Editing a nanobody against glucosyl-3-phosphoglycerate synthase, round by round

The target is glucosyl-3-phosphoglycerate synthase from Corynebacterium, possibly just one domain of it.

Target sequence: MISVVIPALNEQDTVADVVALALRSSAEEVIVIDADSTDATAQRASQAGARVVNWRDAHPLPPKKGKGESLWRGVQVARGDVVVFLDADLSQVHPEIVEILTQPFADPKVQLVKANYSRPMADGSEGGRVTALLARPLLKLCVPELAHVRQPLGGEYAIRRETALRLAFISDYGVEVGLLIDVARAFGPEAIAEVEAGVRTHRNRSVKELEHTAEQVAATILGRVGYPGIALEQREPVEGEAPDQSTDFRPDAAGFGKDKGAACSQ

The binder is a nanobody, numbered here straight along the chain as shown.

Starting binder sequence: QVQLVESGGGLVQPGGSLRLSCVDSRSISNILSRNWYRQAPGKERELVAALYDTGVTYYADSVKGRFTISRDNAKNTVYLQMRDLKPEDTAVYYCNLLSIGSGGGAPWGQGTQVTVSS

Folding the sequences together gives this model.
């Protein structure tokens, strides 16, 4: 059973197309988590056929700022055993992205599936610059078991719902790399699969927008490896129905962010 | 129109147990979660527990391991089983619902008083 979760904030120009893509897939439900958009995002997602849930309705706690908050809420209202995340601002993506992201879960050891894009946009799209200049170098130094991941910040990925409920979610743009690190440390790097998904296109970002993203990504990686003085805005794991109350795959609270002898020492 | 009726409160000694009940009307569609809140004198109302339509539960840190939320769909009732009660659990307990379009909450009922004292 597959749920697609689309976090949305002021993406009226693209959200309907992303919803339509997801509805043509094998997913049993398509959920848009609307983070109080002020434009026509919620209306256009609903008209396209998505189950639109305002983030204030998705959880009784007041929402924290950011994309990761919407994902954390989306996982809780989703019914699928596998949750596929798609960004609301996609203008071009592989038409079978949902199937490509979900096929590797046939292996029960796989916990998270990342989409790889063989040709990032030439003008240095948001994921291309922060990924190339910050995220990948910092992972190589601090979390070398993830040095091979090509798109650590990509917003198109899938995760087992049961696992997602047991992970912390960085509330904003660090959420993708935070989940990636946490899955690798809880289950090993082999629990992360990568699939080829062709070309991904989204709108260009200003240097100021990239700076904000870079700051959050750096803080997330450094905080996960235990650098002092890093304060992370995040949601702690949700306590759901545990399938096995005696075996929790989460490490103890001291297990995340340990230095593994990489060049990035504490 | 939603009408929520809380019951099961009372006076109990520290370490005791109570089971709260909340009967809802069946007029609300698209329910996402059923929730318990509490409000102690002079304090803001706080979320205690939530039970999602999907079966996922949430508990505030102060009650984890002591409180259990459950439902009986045949009776349209949500329960809060409280064990190992402490004086700081003294409050009026409220239930509510989240649904699509609720704006972060449904109308509050009158609540049920829980008092933990020797």
């Amino acid at each position: 059973m597959i749920s697609v979760v689309i976090p949305a904030l002021n993406e009226q120009d693209t959200v309907a197309d992303v919803v339509a893509l997801a509805l043509r897939s094998s997913a049993e439900e398509v959920i848009v988590i609307d983070a109080d958009s002020t434009d026509a995002t919620a209306q256009r997602a609903s008209q396209a056929g998505a189950r639109v849930v305002n983030w204030r309705d998705a959880h009784p706690l007041p929402p924290k700022k950011g994309k990761g908050e919407s994902l954390w809420r989306g996982v809780q209202v989703a019914r699928g055993d596998v949750v596929v995340f798609l960004d609301a601002d996609l203008s071009q993506v592989h038409p079978e992205i949902v199937e490509i992201l979900t096929q590797p879960f046939a292996d029960p050891k796989v916990q998270l599936v990342k989409a790889n894009y063989s040709r990032p946009m030439a003008d240095g799209s948001e994921g291309g610059r922060v990924t190339a200049l910050l995220a990948r170098p910092l992972l190589k130094l601090c979390v070398p078991e993830l040095a091979h991941v090509r798109q650590p910040l990509g917003g198109e990925y899938a995760i087992r719902r049961e696992t997602a409920l047991r992970l912390a979610f960085i509330s904003d743009y660090g959420v993708e790399v935070g989940l990636l690190i946490d899955v690798a440390r809880a289950f090993g790097p082999e629990a992360i699969a990568e699939v080829e998904a062709g070309v991904r296109t989204h709108r260009n970002r200003s240097v100021k927008e990239l700076e904000h993203t870079a700051e959050q990504v750096a803080a997330t990686i450094l905080g996960r490896v235990g650098y002092p003085g890093i304060a992370l805005e995040q949601r702690e794991p949700v306590e759901g129905e545990a399938p096995d109350q005696s075996t929790d795959f989460r490490p103890d609270a001291a297990g995340f962010g340990k230095d593994k002898g990489a060049a990035c020492s504490q | 129109q939603v009408q929520l009726v809380e019951s099961g409160g009372g006076l109990v000694q520290p370490g005791g147990s109570l089971r709260l009940s909340c009967v809802d009307s069946r007029s609300i569609s698209n329910i996402l979660s059923r929730n318990w809140y509490r409000q102690a004198p002079g304090k803001e109302r706080e979320l205690v527990a939530a039970l999602y339509d999907t079966g996922v539960t949430y508990y505030a840190d102060s009650v984890k391991g002591r409180f259990t939320i459950s439902r009986d769909n045949a009776k349209n009732t949500v329960y809060l089983q409280m064990r190992d009660l402490k004086p700081e659990d003294t409050a009026v307990y409220y239930c509510n619902l989240l649904s699509i379009g609720s704006g972060g909450g449904a109308p509050w009922g009158q609540g049920t008083q829980v008092t933990v004292s020797s």

Every structure and every outcome below is a structure prediction model's opinion of the interface, not something measured in a lab.

The first round tries S33A, in the binder's first CDR loop. In the starting design, S33 only grazes the target's P60. If S33A is introduced into the binder, binding to the target is predicted to weaken. The model finds no dependable placement for A33. The swap removes a small polar hydroxyl and leaves a bare methyl group, but so slight a contact doesn't really explain the drop. The starting design remains the template.

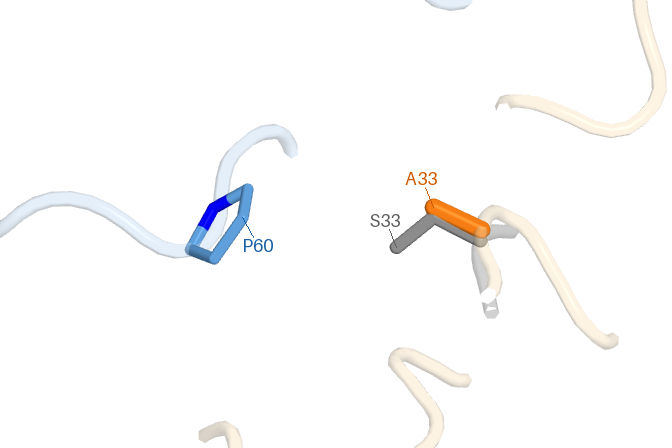
Close-up of S33A near the target's P60, with the old side chain in gray, the new one in orange and the target in blue. These views use one predicted model apiece and draw its polar contacts as dashes; the text counts only contacts that most of the models share.

The next round moves to the third CDR loop with S102H. S102 hydrogen-bonds to the target's D57, an acidic residue that several neighbors in this loop also contact. Following S102H, the complex with the target is predicted to be less stable. The model can't place H102 with any confidence, so the serine's bond to D57 has no clear replacement. Histidine is much bulkier than serine, and the likely problem is fitting it into a spot that held a small side chain. S102 stays.

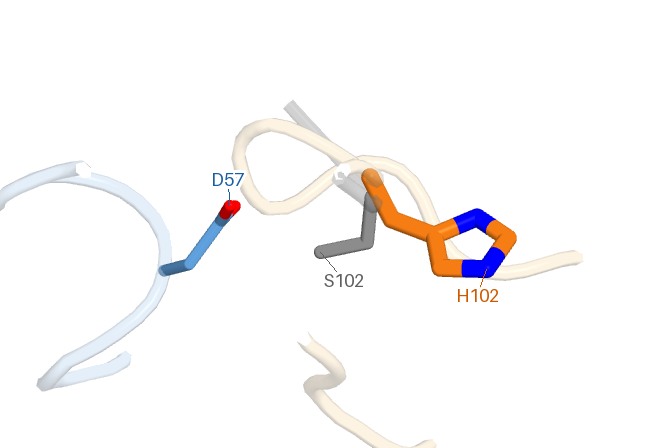
Close-up of S102H beside the target's D57.

Round three returns to the first CDR loop with L32T. The template's L32 lies against the target's D57, a greasy side chain next to a charged one. Carrying L32T, the binder is expected to attach to the target more firmly. The side chain of T32 now hydrogen-bonds to the backbone of D57 and also touches A58, while the binder's L98 picks up a contact with D57. The probable reason is polarity: threonine can form a hydrogen bond here and leucine can't. L32T is carried forward, and the new template has T32.

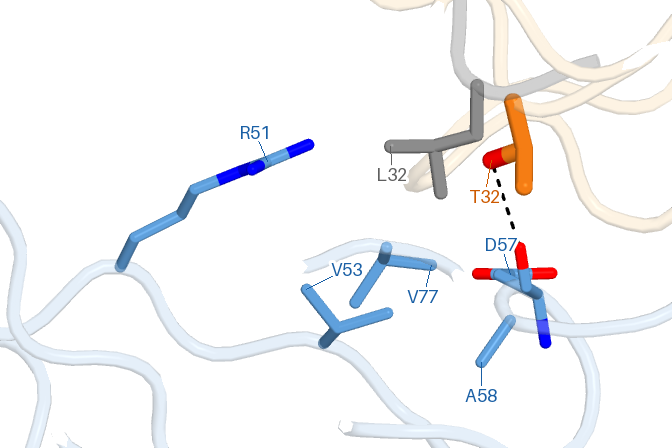
Close-up of L32T, with the target's D57 and A58 among the residues drawn.

Now L98, in the third CDR loop, is replaced in L98N. In the template, L98 nestles against three target residues: D57, H59 and P60. Binding of the target by this binder after L98N is predicted to deteriorate sharply. N98 gets no reliable position in the model. Asparagine is shorter on carbon and strongly polar, so it probably can't replace the apolar surface that leucine offers to P60 and its neighbors. L98 is kept.

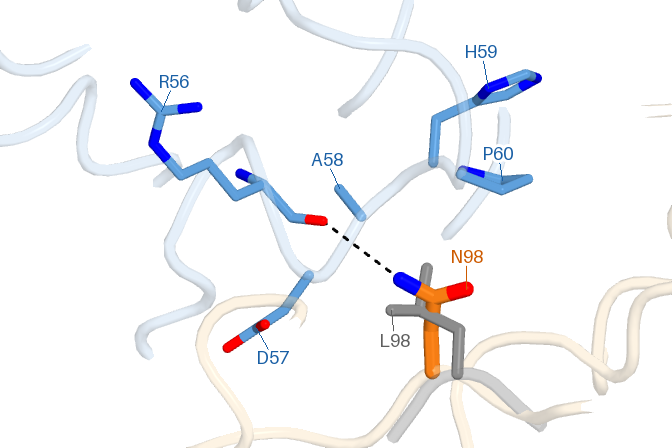
Close-up of L98N, with the target's D57, H59 and P60 among the residues drawn.

The same position is tested again with L98H, against the same three contacts on D57, H59 and P60. If L98H is introduced into the binder, binding to the target is predicted to weaken by a large margin. H98 has no trustworthy placement either. Histidine has a ring and more bulk than asparagine, but it is still polar, which again looks like a poor substitute for leucine's plain hydrocarbon. The template doesn't change.

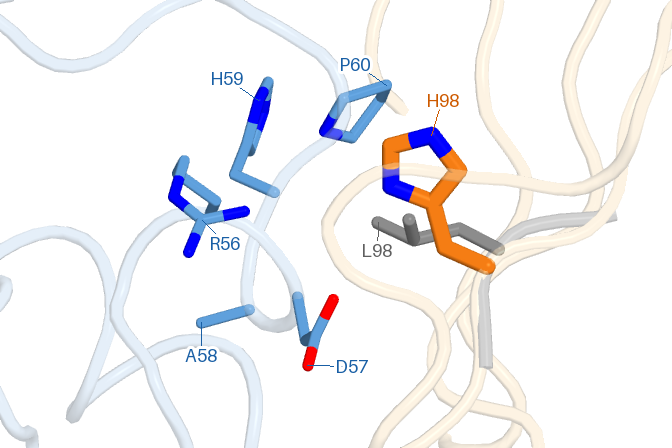
Close-up of L98H, with the target's D57, H59 and P60 among the residues drawn.

S33A comes back in the following round, this time on a template that has T32 beside it. S33 still does no more than graze the target's P60. Following S33A, the complex with the target is predicted to be less stable. A33 keeps no lasting contact with the target, although the binder's A50 gains one with P60. That gain evidently doesn't make up the difference, and the contacts don't show what does the harm. S33 stays in place.

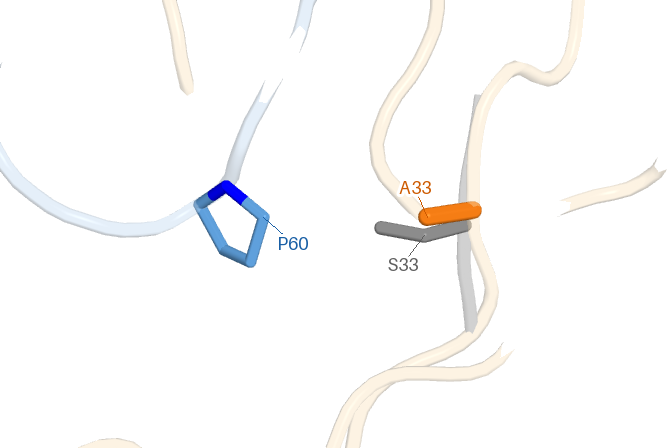
Close-up of S33A near the target's P60, on the template that carries T32.

The next round is L98K, which puts a long, positively charged side chain where L98 touches D57, H59 and P60. One might hope for a salt bridge with the acidic D57. Carrying L98K, the binder is expected to attach to the target much less firmly. The model offers no confident position for K98, so no such salt bridge can be claimed. The likely cost is placing a charge where an apolar side chain had been resting against the target. L98 remains.

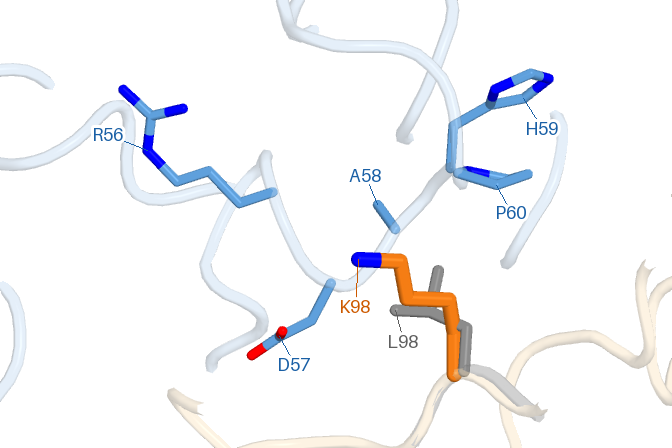
Close-up of L98K, with the target's D57, H59 and P60 among the residues drawn.

A double replacement follows, L98E/G101Y, with both changes in the third CDR loop. L98 has its usual contacts with D57, H59 and P60, while G101 uses its backbone to hydrogen-bond to D57. Binding of the target by this binder after L98E/G101Y is predicted to deteriorate greatly. Neither E98 nor Y101 is placed with confidence. A negative charge near the acidic D57 is unlikely to help, but the two changes came together, so the damage can't be divided between them. Both are dropped.

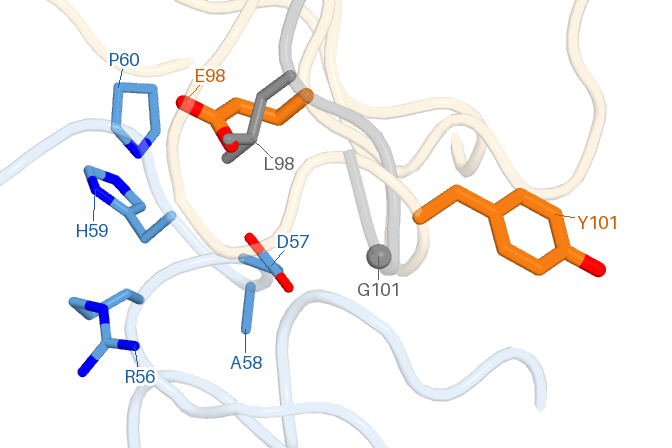
Close-up of L98E/G101Y, with the target's D57, H59 and P60 among the residues drawn.

Another pair comes next, Y59I/I100E. Y59, just after the second CDR loop's contacts, has no lasting contact with the target. I100, in the third CDR loop, lies against the target's V53. If Y59I/I100E is introduced into the binder, binding to the target is predicted to improve by a large margin. I59 still has no lasting contact, while E100 keeps V53 and adds a salt bridge with the target's R51. Elsewhere in the binder, A50 now touches P60 and T54 touches V77. The new pairing of opposite charges is a plausible source of the gain, though the pair was never split, so Y59I may contribute too. Both replacements join the template.

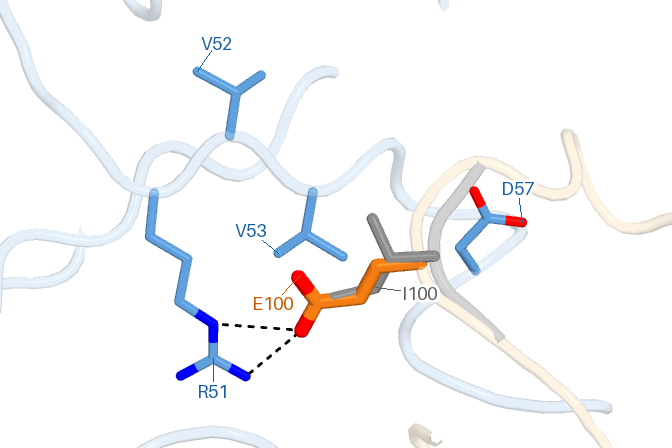
Close-up of I100E, with the target's R51 and V53 among the residues drawn.

The next pair, L98Q/E100Y, touches two positions already visited. L98 still sits on D57, H59 and P60, and E100 holds its salt bridge with R51 and its contact with V53. Following L98Q/E100Y, the complex with the target is predicted to be far less stable. Neither Q98 nor Y100 settles into a dependable position. The pair gives up an apolar side chain and a negative charge at once, and either loss could matter; this round can't say which matters more. The template keeps L98 and E100.

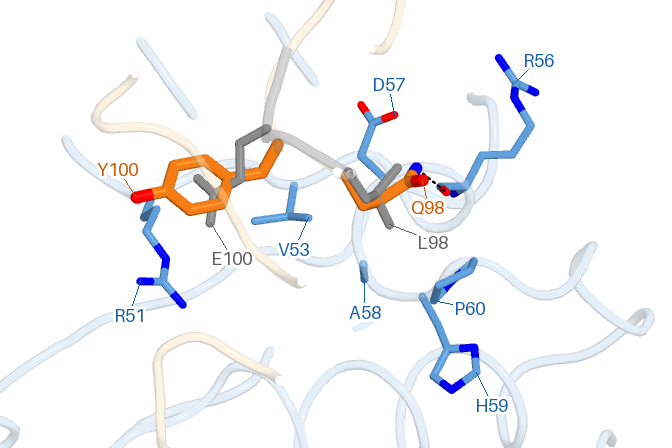
Close-up of L98Q/E100Y, with the target's R51, D57, H59 and P60 among the residues drawn.

Attention shifts to the second CDR loop with Y52F, which removes a single hydroxyl. Y52 is a busy residue: it hydrogen-bonds to the backbone of A58 and to Q76, and its ring touches A58, H59, Q76 and V77. Carrying Y52F, the binder is expected to attach to the target more firmly. F52 keeps its contacts with H59, Q76 and V77 but loses both hydrogen bonds and the touch on A58. A count of contacts would have suggested the opposite. Perhaps the hydroxyl's bonds didn't repay the cost of pulling it out of water. F52 enters the template.

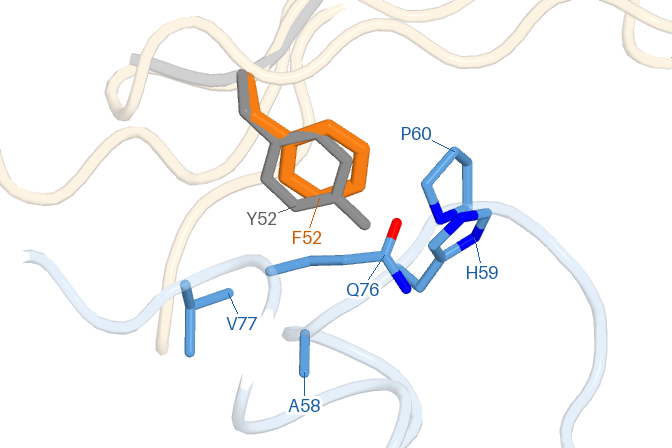
Close-up of Y52F, with the target's A58, H59, Q76 and V77 among the residues drawn.

Next comes T32H/S33L, two neighbors in the first CDR loop. T32 hydrogen-bonds to the backbone of D57 and touches A58, and S33 grazes P60. Binding of the target by this binder after T32H/S33L is predicted to deteriorate severely. H32 keeps the bond to the backbone of D57, and L33 gains contacts with H59 and P60. But L98 loses its own contacts with those same two residues, and T54 loses R79. The bulkier L33 may be crowding L98 out, though with two changes made at once that remains a guess. T32 and S33 are retained.

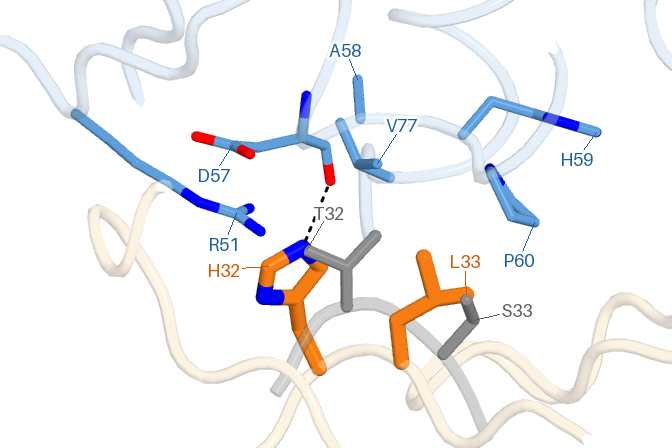
Close-up of T32H/S33L, with the target's D57, H59 and P60 among the residues drawn.

D53W is the next replacement, in the second CDR loop. In the current template, D53 makes only light contact with the target's R79. If D53W is introduced into the binder, binding to the target is predicted to weaken. W53 itself looks well occupied: it hydrogen-bonds to the backbone of Q76 and touches V77, A78 and R79. Around it, though, T54 loses its own bond to the backbone of Q76, and F52 trades Q76 and V77 for P60. V56 gains V238, and S102 gains a backbone bond to D57. The large tryptophan probably disturbs neighbors that were already doing useful work. D53 stays.

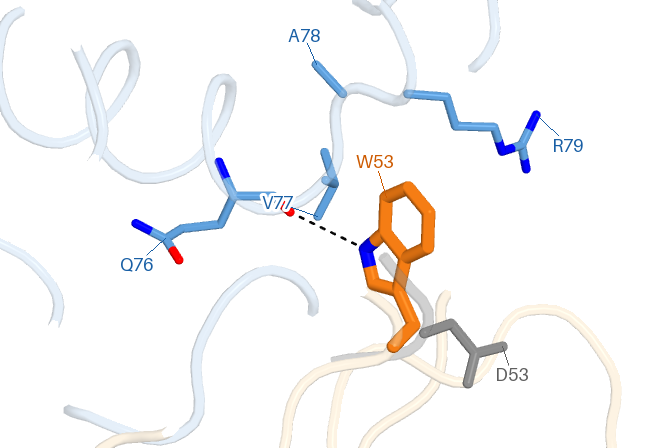
Close-up of D53W, with the target's Q76, V77, A78 and R79.

N35K follows, in the first CDR loop, where N35 rests against the target's P60. Following N35K, the complex with the target is predicted to be far less stable. The model has no confident position for K35. Lysine is longer than asparagine and carries a positive charge, neither of which is likely to suit a close contact with a proline. N35 is kept.

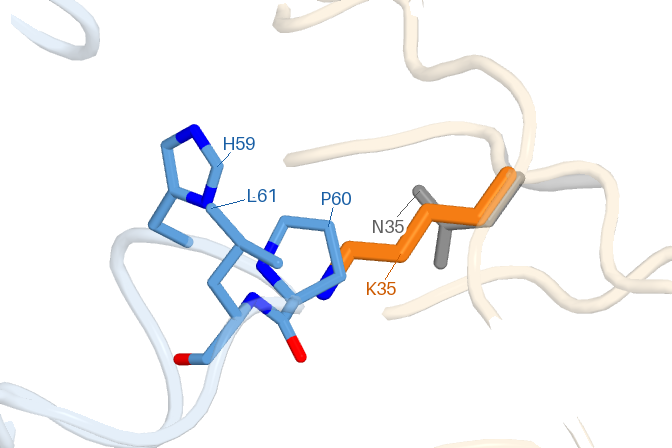
N35K laid onto the earlier design's pose, with the target's H59, P60 and L61.

Position 52 gets another replacement, F52L. F52 touches H59, Q76 and V77. Carrying F52L, the binder is expected to attach to the target more firmly. L52 keeps H59 and Q76 but lets go of V77. Nearby, V56 gains Q76 and V238, and E100 now also lies against R51, while T32 loses A58. Leucine is smaller than phenylalanine and just as apolar, which may leave V56 more room. L52 joins the template.

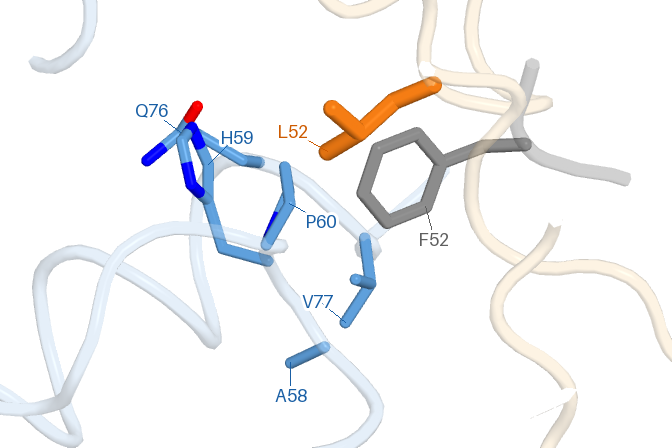
Close-up of F52L, with the target's H59, Q76 and V77 among the residues drawn.

That last template is the best design of the series, and it is predicted to bind far better than the starting one. It differs by L32T, Y52L (reached by way of phenylalanine), Y59I and I100E.

Final binder sequence: QVQLVESGGGLVQPGGSLRLSCVDSRSISNITSRNWYRQAPGKERELVAALLDTGVTYIADSVKGRFTISRDNAKNTVYLQMRDLKPEDTAVYYCNLLSEGSGGGAPWGQGTQVTVSS

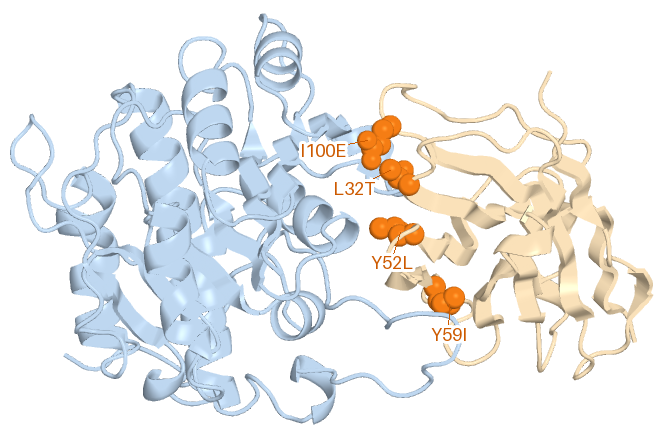
The whole final complex, with the target in pale blue, the binder in pale orange and the side chains that differ from the start as orange spheres.

What does this target want from a binder? The predictions favor an apolar side chain at position 98, against D57, H59 and P60. Asparagine, histidine and lysine each do much worse there alone, and glutamate and glutamine do much worse in pairs. Position 52 also favors an apolar side chain, with leucine ahead of phenylalanine and phenylalanine ahead of tyrosine, even as contacts are lost.

Polar groups pay off where they have a clear partner. Threonine at 32 can reach the backbone of D57. Glutamate at 100 can pair with R51, although its gain arrived together with Y59I. Aspartate at 53 sits near R79 and is preferred to tryptophan. Small or modest side chains are favored at 33, 35 and 102: serine beats alanine at 33, asparagine beats lysine at 35, and serine beats histidine at 102. The backbones of G101, S102 and G103 all bond to D57 in the final model, so that stretch seems best left alone, though G101 was changed only alongside L98, and G103 never was.

The things to avoid are polar or charged replacements for L98, a lysine facing P60, and bulky newcomers that push aside neighbors already in contact. A new side chain's own contacts are a poor guide by themselves: W53 gained several and was still predicted to be worse, while L52 has fewer than the tyrosine it ultimately replaced and was predicted to be better.